Tuning a nanobody against a Brevundimonas ChaN domain protein

The target was a haem-binding uptake protein of the Tiki superfamily from Brevundimonas, containing a ChaN domain; the sequence used may represent a single domain. The site consisted mostly of loops and mixed hydrophobic, polar and charged residues.

Target sequence: MFGSLLALALAQTVCAAPPGVSDLLDRNPRIVVVGETHGTAETPAAFARIVCEAAARGPVTVALELPQPMQPQLDAFLAADSETEARAALDGTWFMNPRIDDGRTSRAMLDMMQVVRRLRVERRDVAIVAFQPGSQRPREFPQSYYELDMGYLLSRAAIDRPQARVFALVGNIHAGKKENANFPGLGLPAAAHLPADETVTLYVAQQGGDAWNCTSDCGVHPVPARYDAEARGLVLGGYGDGAYDGVLALGPSTASPPVTRQATD

Starting nanobody: QVQLVESGGGLVQPGGSLRLSCAASRSISSGSPVGWYRQAPGKERESVASHRSGTPAYYADSVKGRFTISRDNAKNTVYLQMNSLKPEDTAVYYCTTGNLDLLELSWGQGTQVTVSS

Structure prediction before any mutation:
Amino acid sequence: MFGSLLALALAQTVCAAPPGVSDLLDRNPRIVVVGETHGTAETPAAFARIVCEAAARGPVTVALELPQPMQPQLDAFLAADSETEARAALDGTWFMNPRIDDGRTSRAMLDMMQVVRRLRVERRDVAIVAFQPGSQRPREFPQSYYELDMGYLLSRAAIDRPQARVFALVGNIHAGKKENANFPGLGLPAAAHLPADETVTLYVAQQGGDAWNCTSDCGVHPVPARYDAEARGLVLGGYGDGAYDGVLALGPSTASPPVTRQATD
Amino acid sequence: QVQLVESGGGLVQPGGSLRLSCAASRSISSGSPVGWYRQAPGKERESVASHRSGTPAYYADSVKGRFTISRDNAKNTVYLQMNSLKPEDTAVYYCTTGNLDLLELSWGQGTQVTVSS
């Protein structure tokens, strides 16, 4: 097909990862875990651009904090030829459940998944895996076992496609390499169960703005300005008493509500 | 901003019981952890108990079997039932609620518990 090379070149001009990300990718870490405040527009968008740039360098596995039982629908999503067909593959899943509104089912998350799908359509070697342990558990299941299980599923993602690099997006509490003293009942986070020398964990900075979360009720809530509001890009180096290997500064955030809700809430 | 107000502290004899209450100014999501900390004179603040729906409650070793954390989401209230109290339990007790997305705790003002003959 004589137009194929031209189409690929045009598609690649959209990969504008945040400053400093190319230095991270040059180090070629086996697993990158991005810790987010759920329910923002900027983090899934930046994550998509990081994946886009990583996929130009080699095979990528995208690991998402979604229930394992969704895996067949994620596979169908990724294989779809159009945005509409891909969206329909999610019908009836946990992702489209209107009672799930903790920020993991946002429009921005869906848009990020569509970017990954488009990369596969453009013949990049990408996969999506769900790594949230998904089944019903005993009524009082220890959080530390949940974290261990999540870490196991992330390790499986790396083992199942050993030539691929894993890029995971997950809530901040799961991305740390140390127990958080403020939450002693949670135990060792998922990322702390991964090989430390093969894993880079990133903290998405809180620079003000809004997120969709459940601080009091689920809805739009302010994000604290705890980091330099003018900082942009990735800075490698310990953060959070060594719990993270770097900080990703994306500016003040915008709330991204669940795909099943109106943004006016 | 959730406001947390503790009550139920006071003077009690060793072996006695108290129930602490923590009223929240707005509802707390069942997925948000709630907890109790205490600080004795001259000591660092320590976690006493915490709980998030769907998981077992956490208890410090010094209180296991004697203290029980609970919550009533309809009343926006967190409780700490303290039984078999000891002089070592004397402290200011603080209610907390957590935001796991922001990695932060909200704190009440504290209520004094004194265990003395």

All structures here were modelled, so every effect on binding is a prediction rather than a measurement. Residues are numbered sequentially along each chain, not by an antibody scheme. Each design made replacements in the best nanobody so far, called the incumbent.

The first design combined P33M in CDR1 with G54S, T55I and P56N in CDR2. Pro33 had rested on target Phe183, Gly54 had shared a backbone hydrogen bond with target Phe141, Thr55 had grazed that loop, and Pro56 had lain against its Glu140 and Pro142. Computed binding went down. No reliable binding arrangement emerged, perhaps because losing two prolines and a glycine altered the binder's loop shapes.

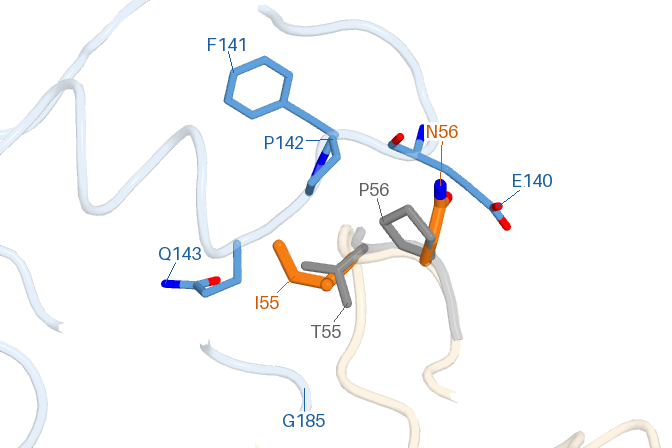
P56N and T55I overlaid on the earlier pose near target Glu140, Phe141 and Pro142, with old side chains gray, new ones orange and target residues blue. The close-ups each come from a single predicted structure, whose polar contacts are dashed; the text goes by what most predictions agree on, which may be fewer bonds.

The next design paired G54D with L105H in CDR3. Gly54 had bonded to target Phe141, and Leu105 had touched target Asn182 and Phe183. The predicted effect was strongly negative. The nanobody could not be placed with confidence; an aspartate near target Glu140 may have brought crowding or repulsion.

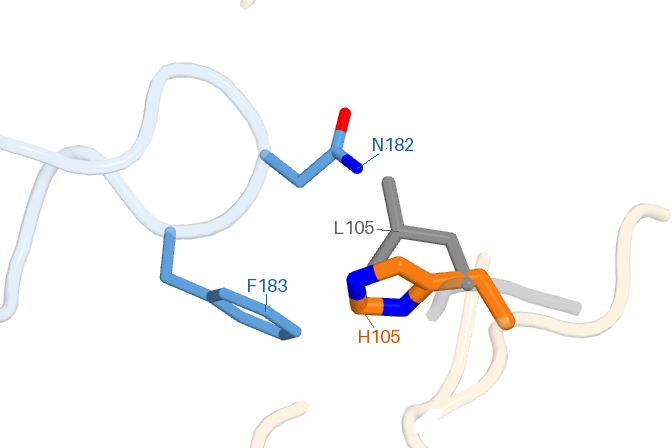
L105H overlaid on the earlier pose beside target Asn182 and Phe183.

G54D was then combined with Y58I in CDR2, where Tyr58 had covered target Pro184 and Gly185. By the model, this design was far less likely to bind, and its position was uncertain. Suspicion fell on the recurring Asp54, although losing the flat tyrosine ring may also have mattered.

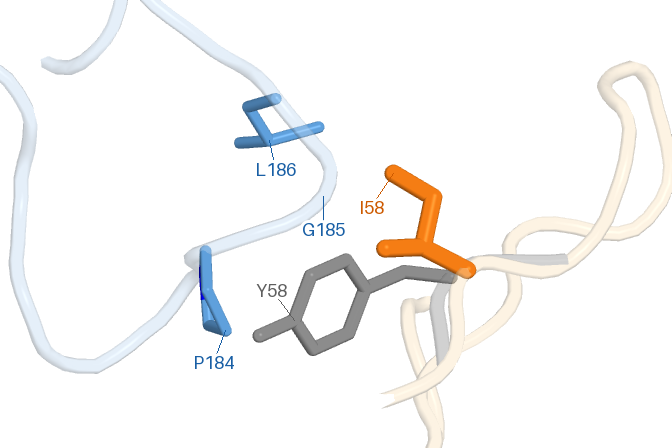
Y58I overlaid on the earlier pose beside target Pro184, Gly185 and Leu186.

P56Y and L100M came next. Pro56 had contacted target Glu140 and Pro142, while Leu100 in CDR3 had met target Ile173, Phe183 and Leu186. Computed binding went up, and this design became the incumbent. Tyr56 kept the proline's partners and added packing and a backbone hydrogen bond with target Phe141. Met100 retained target Ile173 and Phe183. Elsewhere some hydrogen bonds disappeared, while new ones joined binder Asp101 to target His38 and binder Leu103 to target Asn182. Either replacement could have improved the fit.

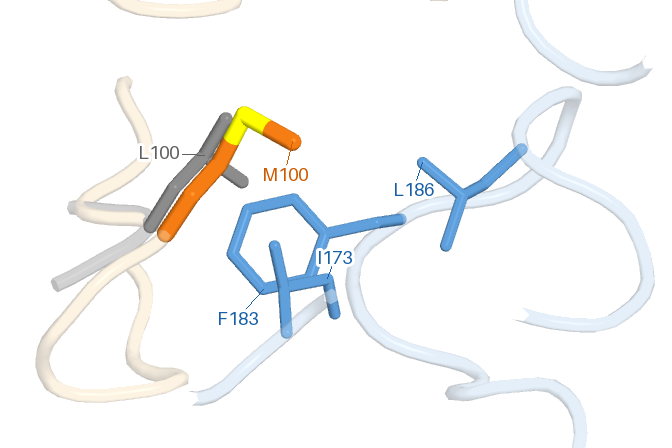
L100M beside target Ile173, Phe183 and Leu186.

N99S shortened a CDR3 residue that had only brushed target Phe183 and Thr215. It was predicted to diminish binding. Ser99 no longer reached Thr215, and hydrogen bonds from Asp101 to the target His38 side chain and from Leu103 to target Asn182 vanished. Asn99 may therefore have helped position its neighbours.

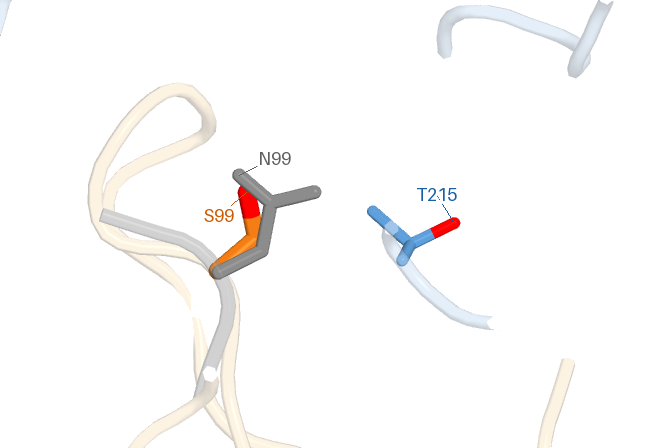
N99S beside target Thr215.

S27H changed a CDR1 residue lying loosely against target Thr215 and Ser216. Computed binding held about level, and the incumbent stayed. His27 also reached target Asp217, but its contacts remained glancing, as might be expected at an interface's rim.

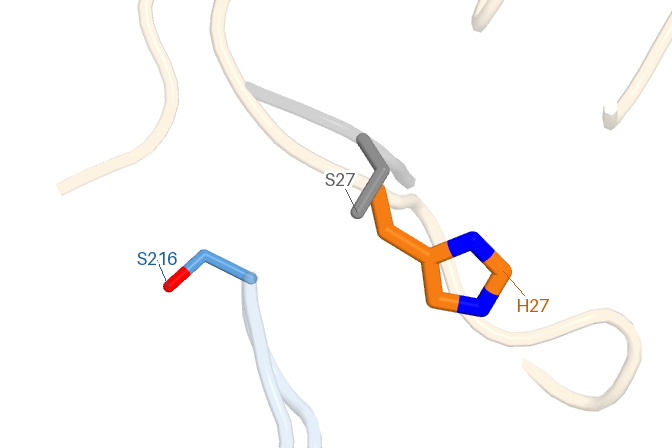
S27H beside target Ser216.

Another design combined Y58H, N99L, D101I and L105I. Tyr58 had covered target Pro184 and Gly185, Asn99 had skimmed target Phe183 and Thr215, and Leu105 had touched target Asn182. Asp101 had nestled against target Thr37 and hydrogen-bonded to His38 and Asn172. Computed binding fell sharply, leaving no dependable complex. Isoleucine cannot make aspartate's side-chain hydrogen bonds, one plausible cause among several.

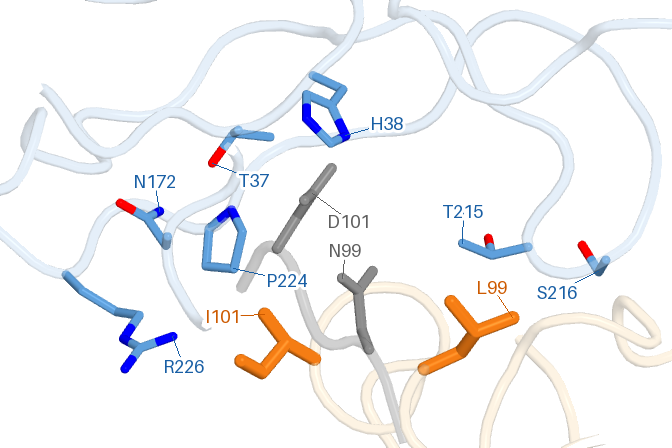
D101I and N99L overlaid on the earlier pose near target Thr37, His38, Asn172 and Thr215.

R52F replaced a CDR2 arginine that had hydrogen-bonded to target Gln143. The predicted effect was positive, and the replacement was carried forward. Phe52 lay against target Gln143 and the stretch from Phe183 to Leu186. This largely nonpolar patch probably suited an aromatic ring better than a charged group, which is costly to remove from water.

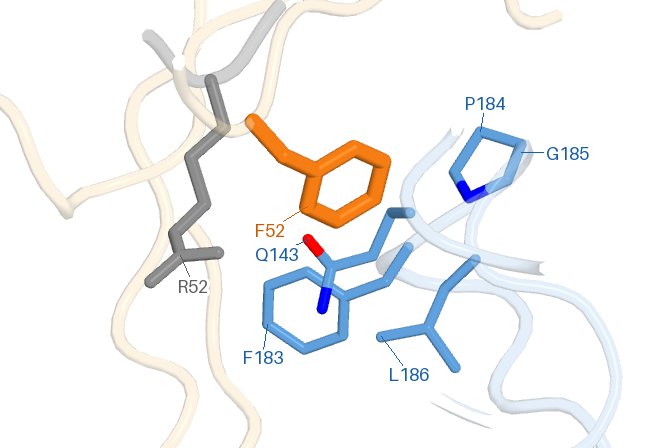
R52F among target Gln143, Phe183, Pro184, Gly185 and Leu186.

G31I and S32D in CDR1 were then joined with T55S and Y56A. Gly31 and Ser32 had lacked steady partners, Thr55 had shared a backbone hydrogen bond with target Arg139, and Tyr56 had spanned target Glu140 to Pro142. The set was predicted to boost binding and became the incumbent. Ser55 hydrogen-bonded to target Arg137 and Gln143, and the Ala56 backbone paired with target Arg139 and Phe141. Ile31 merely grazed target Thr215, and Asp32 made no lasting contact. Smaller side chains may have let CDR2 settle against the target loop, though no replacement was tested alone.

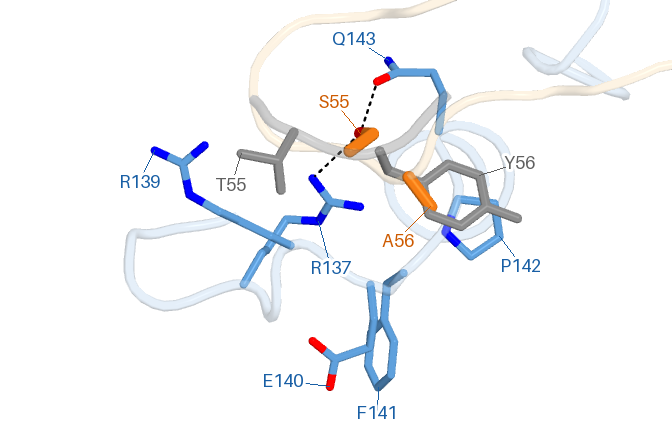
Y56A and T55S beside target Arg137, Arg139, Phe141 and Gln143.

F52N was paired with L105Q. Phe52 had pressed against target Gln143, Phe183 and Leu186, and Leu105 against target Asn182. The model judged binding much less likely and found no convincing placement. Both replacements traded nonpolar surface for an amide, which probably weakened hydrophobic packing.

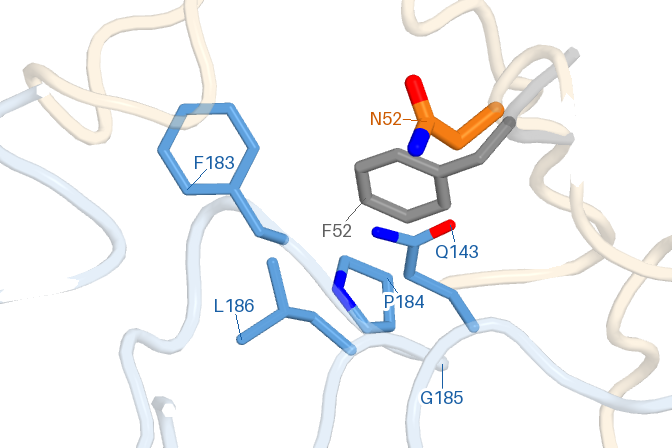
F52N overlaid on the earlier pose near target Gln143, Phe183 and Leu186.

S55V replaced the serine that had bonded to target Arg137 and Gln143. Computed binding dropped. Val55 preserved the packing against target Pro142 and Gln143 but lost the hydrogen bonds, suggesting that the hydroxyl mattered.

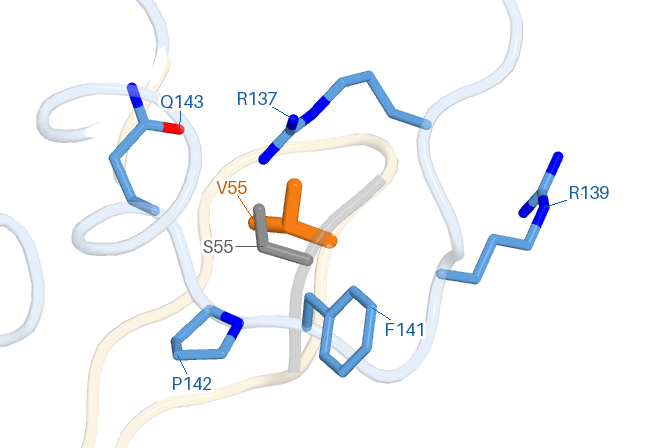
S55V beside target Arg137, Pro142 and Gln143.

S27D and L105F followed. Ser27 had brushed target Ser216, and Leu105 had leaned on target Asn182. The pair was predicted to diminish binding greatly. Asp27 had no steady partner, while Phe105 still met Asn182. Despite some gains elsewhere, hydrogen bonds from Met100 to target Ile173 and from Asp101 to the target His38 side chain were lost. The bulkier ring may have displaced CDR3, or Asp27 may have been repelled by target Asp217.

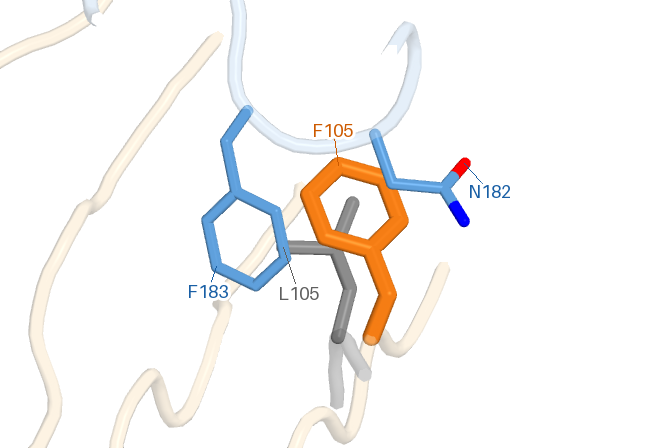
L105F beside target Asn182 and Phe183.

E104W replaced the CDR3 glutamate that had formed a salt bridge with target Arg226. Computed binding went down steeply, and the complex could not be modelled reliably. A bulky, neutral tryptophan cannot supply that charge pairing, which probably helped anchor the loop.

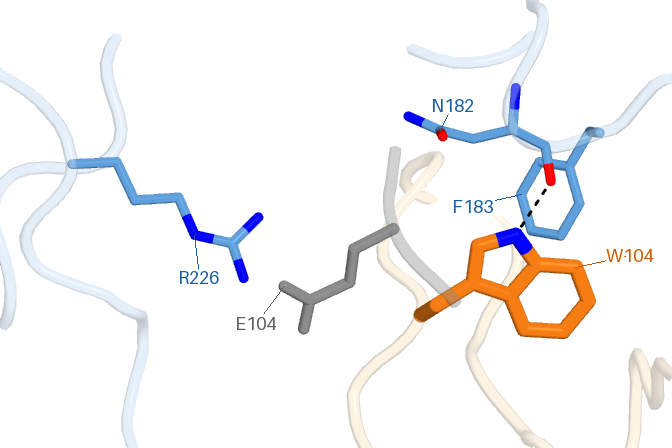
E104W overlaid on the earlier pose near target Asn182, Phe183 and Arg226.

A further design combined R26L, D101Y, L103Q and L105Q. Arg26 in CDR1 had engaged target Ser216 and Asp217, and Asp101 had held target Thr37, His38 and Asn172. Leu103 had sat among target Asn172, Ile173, Tyr203 and Tyr244, with Leu105 on target Asn182. The predicted effect was large and negative. Leu26 and Tyr101 retained only packing, against target Ser216 and His38 respectively. Gln103 gained hydrogen bonds to target Asn172, Asn180 and Tyr244, as did Gln105 to target Asn182. These apparently could not repay the lost salt bridge to Asp217, bonds to His38 and leucine packing.

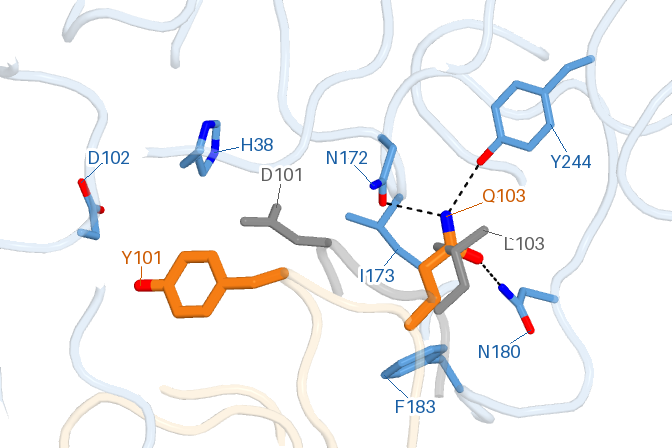
L103Q and D101Y near target His38, Asn172, Ile173, Asn180 and Tyr244.

S30N, F52Y, G98A and L105I were made together. Ser30 in CDR1 had bonded to the target Cys214 backbone, and Gly98 in CDR3 had skimmed target Phe183. Phe52 had contacted target Gln143, Phe183 and Leu186, and Leu105 target Asn182. By the model, this design was less likely to bind. Tyr52 added hydrogen bonds to the target backbone at Phe183 and Pro184, Ala98 met Phe183, and Ile105 kept Asn182. However, Asn30 touched Cys214 without bonding, and binder Leu103 lost its backbone bond to Asn182. These mixed changes did not identify a cause.

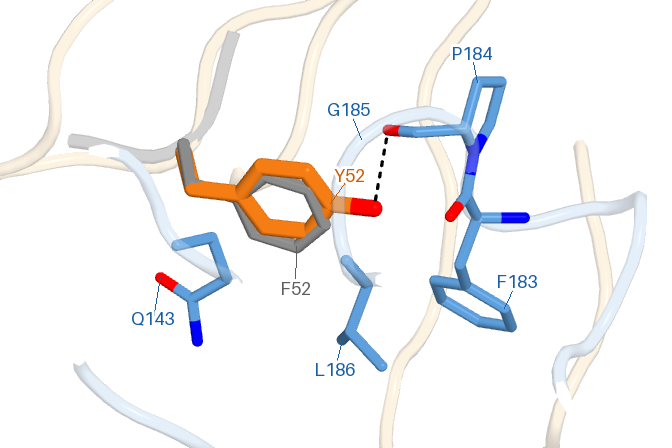
F52Y among target Gln143, Phe183, Pro184 and Leu186.

The best design overall carried G31I, S32D, R52F, T55S, P56A and L100M relative to the start. Its computed binding was far better, and its interface was predicted with confidence.

Final nanobody: QVQLVESGGGLVQPGGSLRLSCAASRSISSIDPVGWYRQAPGKERESVASHFSGSAAYYADSVKGRFTISRDNAKNTVYLQMNSLKPEDTAVYYCTTGNMDLLELSWGQGTQVTVSS

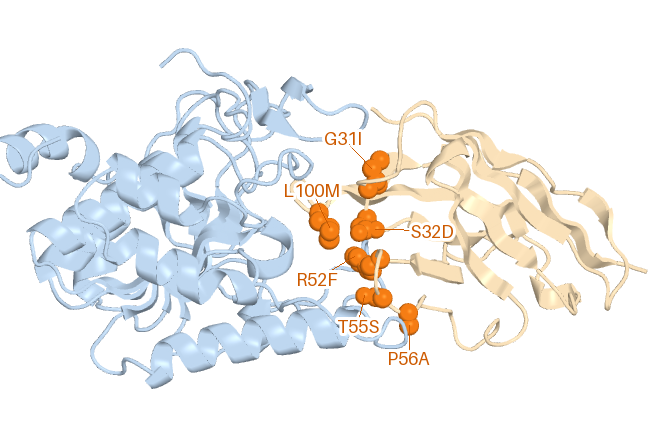
The final complex, with the target pale blue, the binder pale orange and side chains differing from the start as orange spheres.

In CDR2, the predictions favored phenylalanine at 52 against target Phe183 and Leu186, a small hydroxyl side chain at 55 for target Arg137 and Gln143, and backbone pairing at 56, where alanine sufficed. In CDR3, they favored Asn99, an acidic residue at 104 facing target Arg226 and, less directly, Asp101 beside target His38 and nonpolar residues at 100, 103 and 105. Binder Arg26, Ser30 and Tyr58 supplied further contacts. The predictions argued against removing the hydroxyl at 55 or exchanging the charge at 104 for bulk. They also disfavored replacing Gly54, Tyr58, Asp101 or Leu105, although those changes were only ever made alongside others.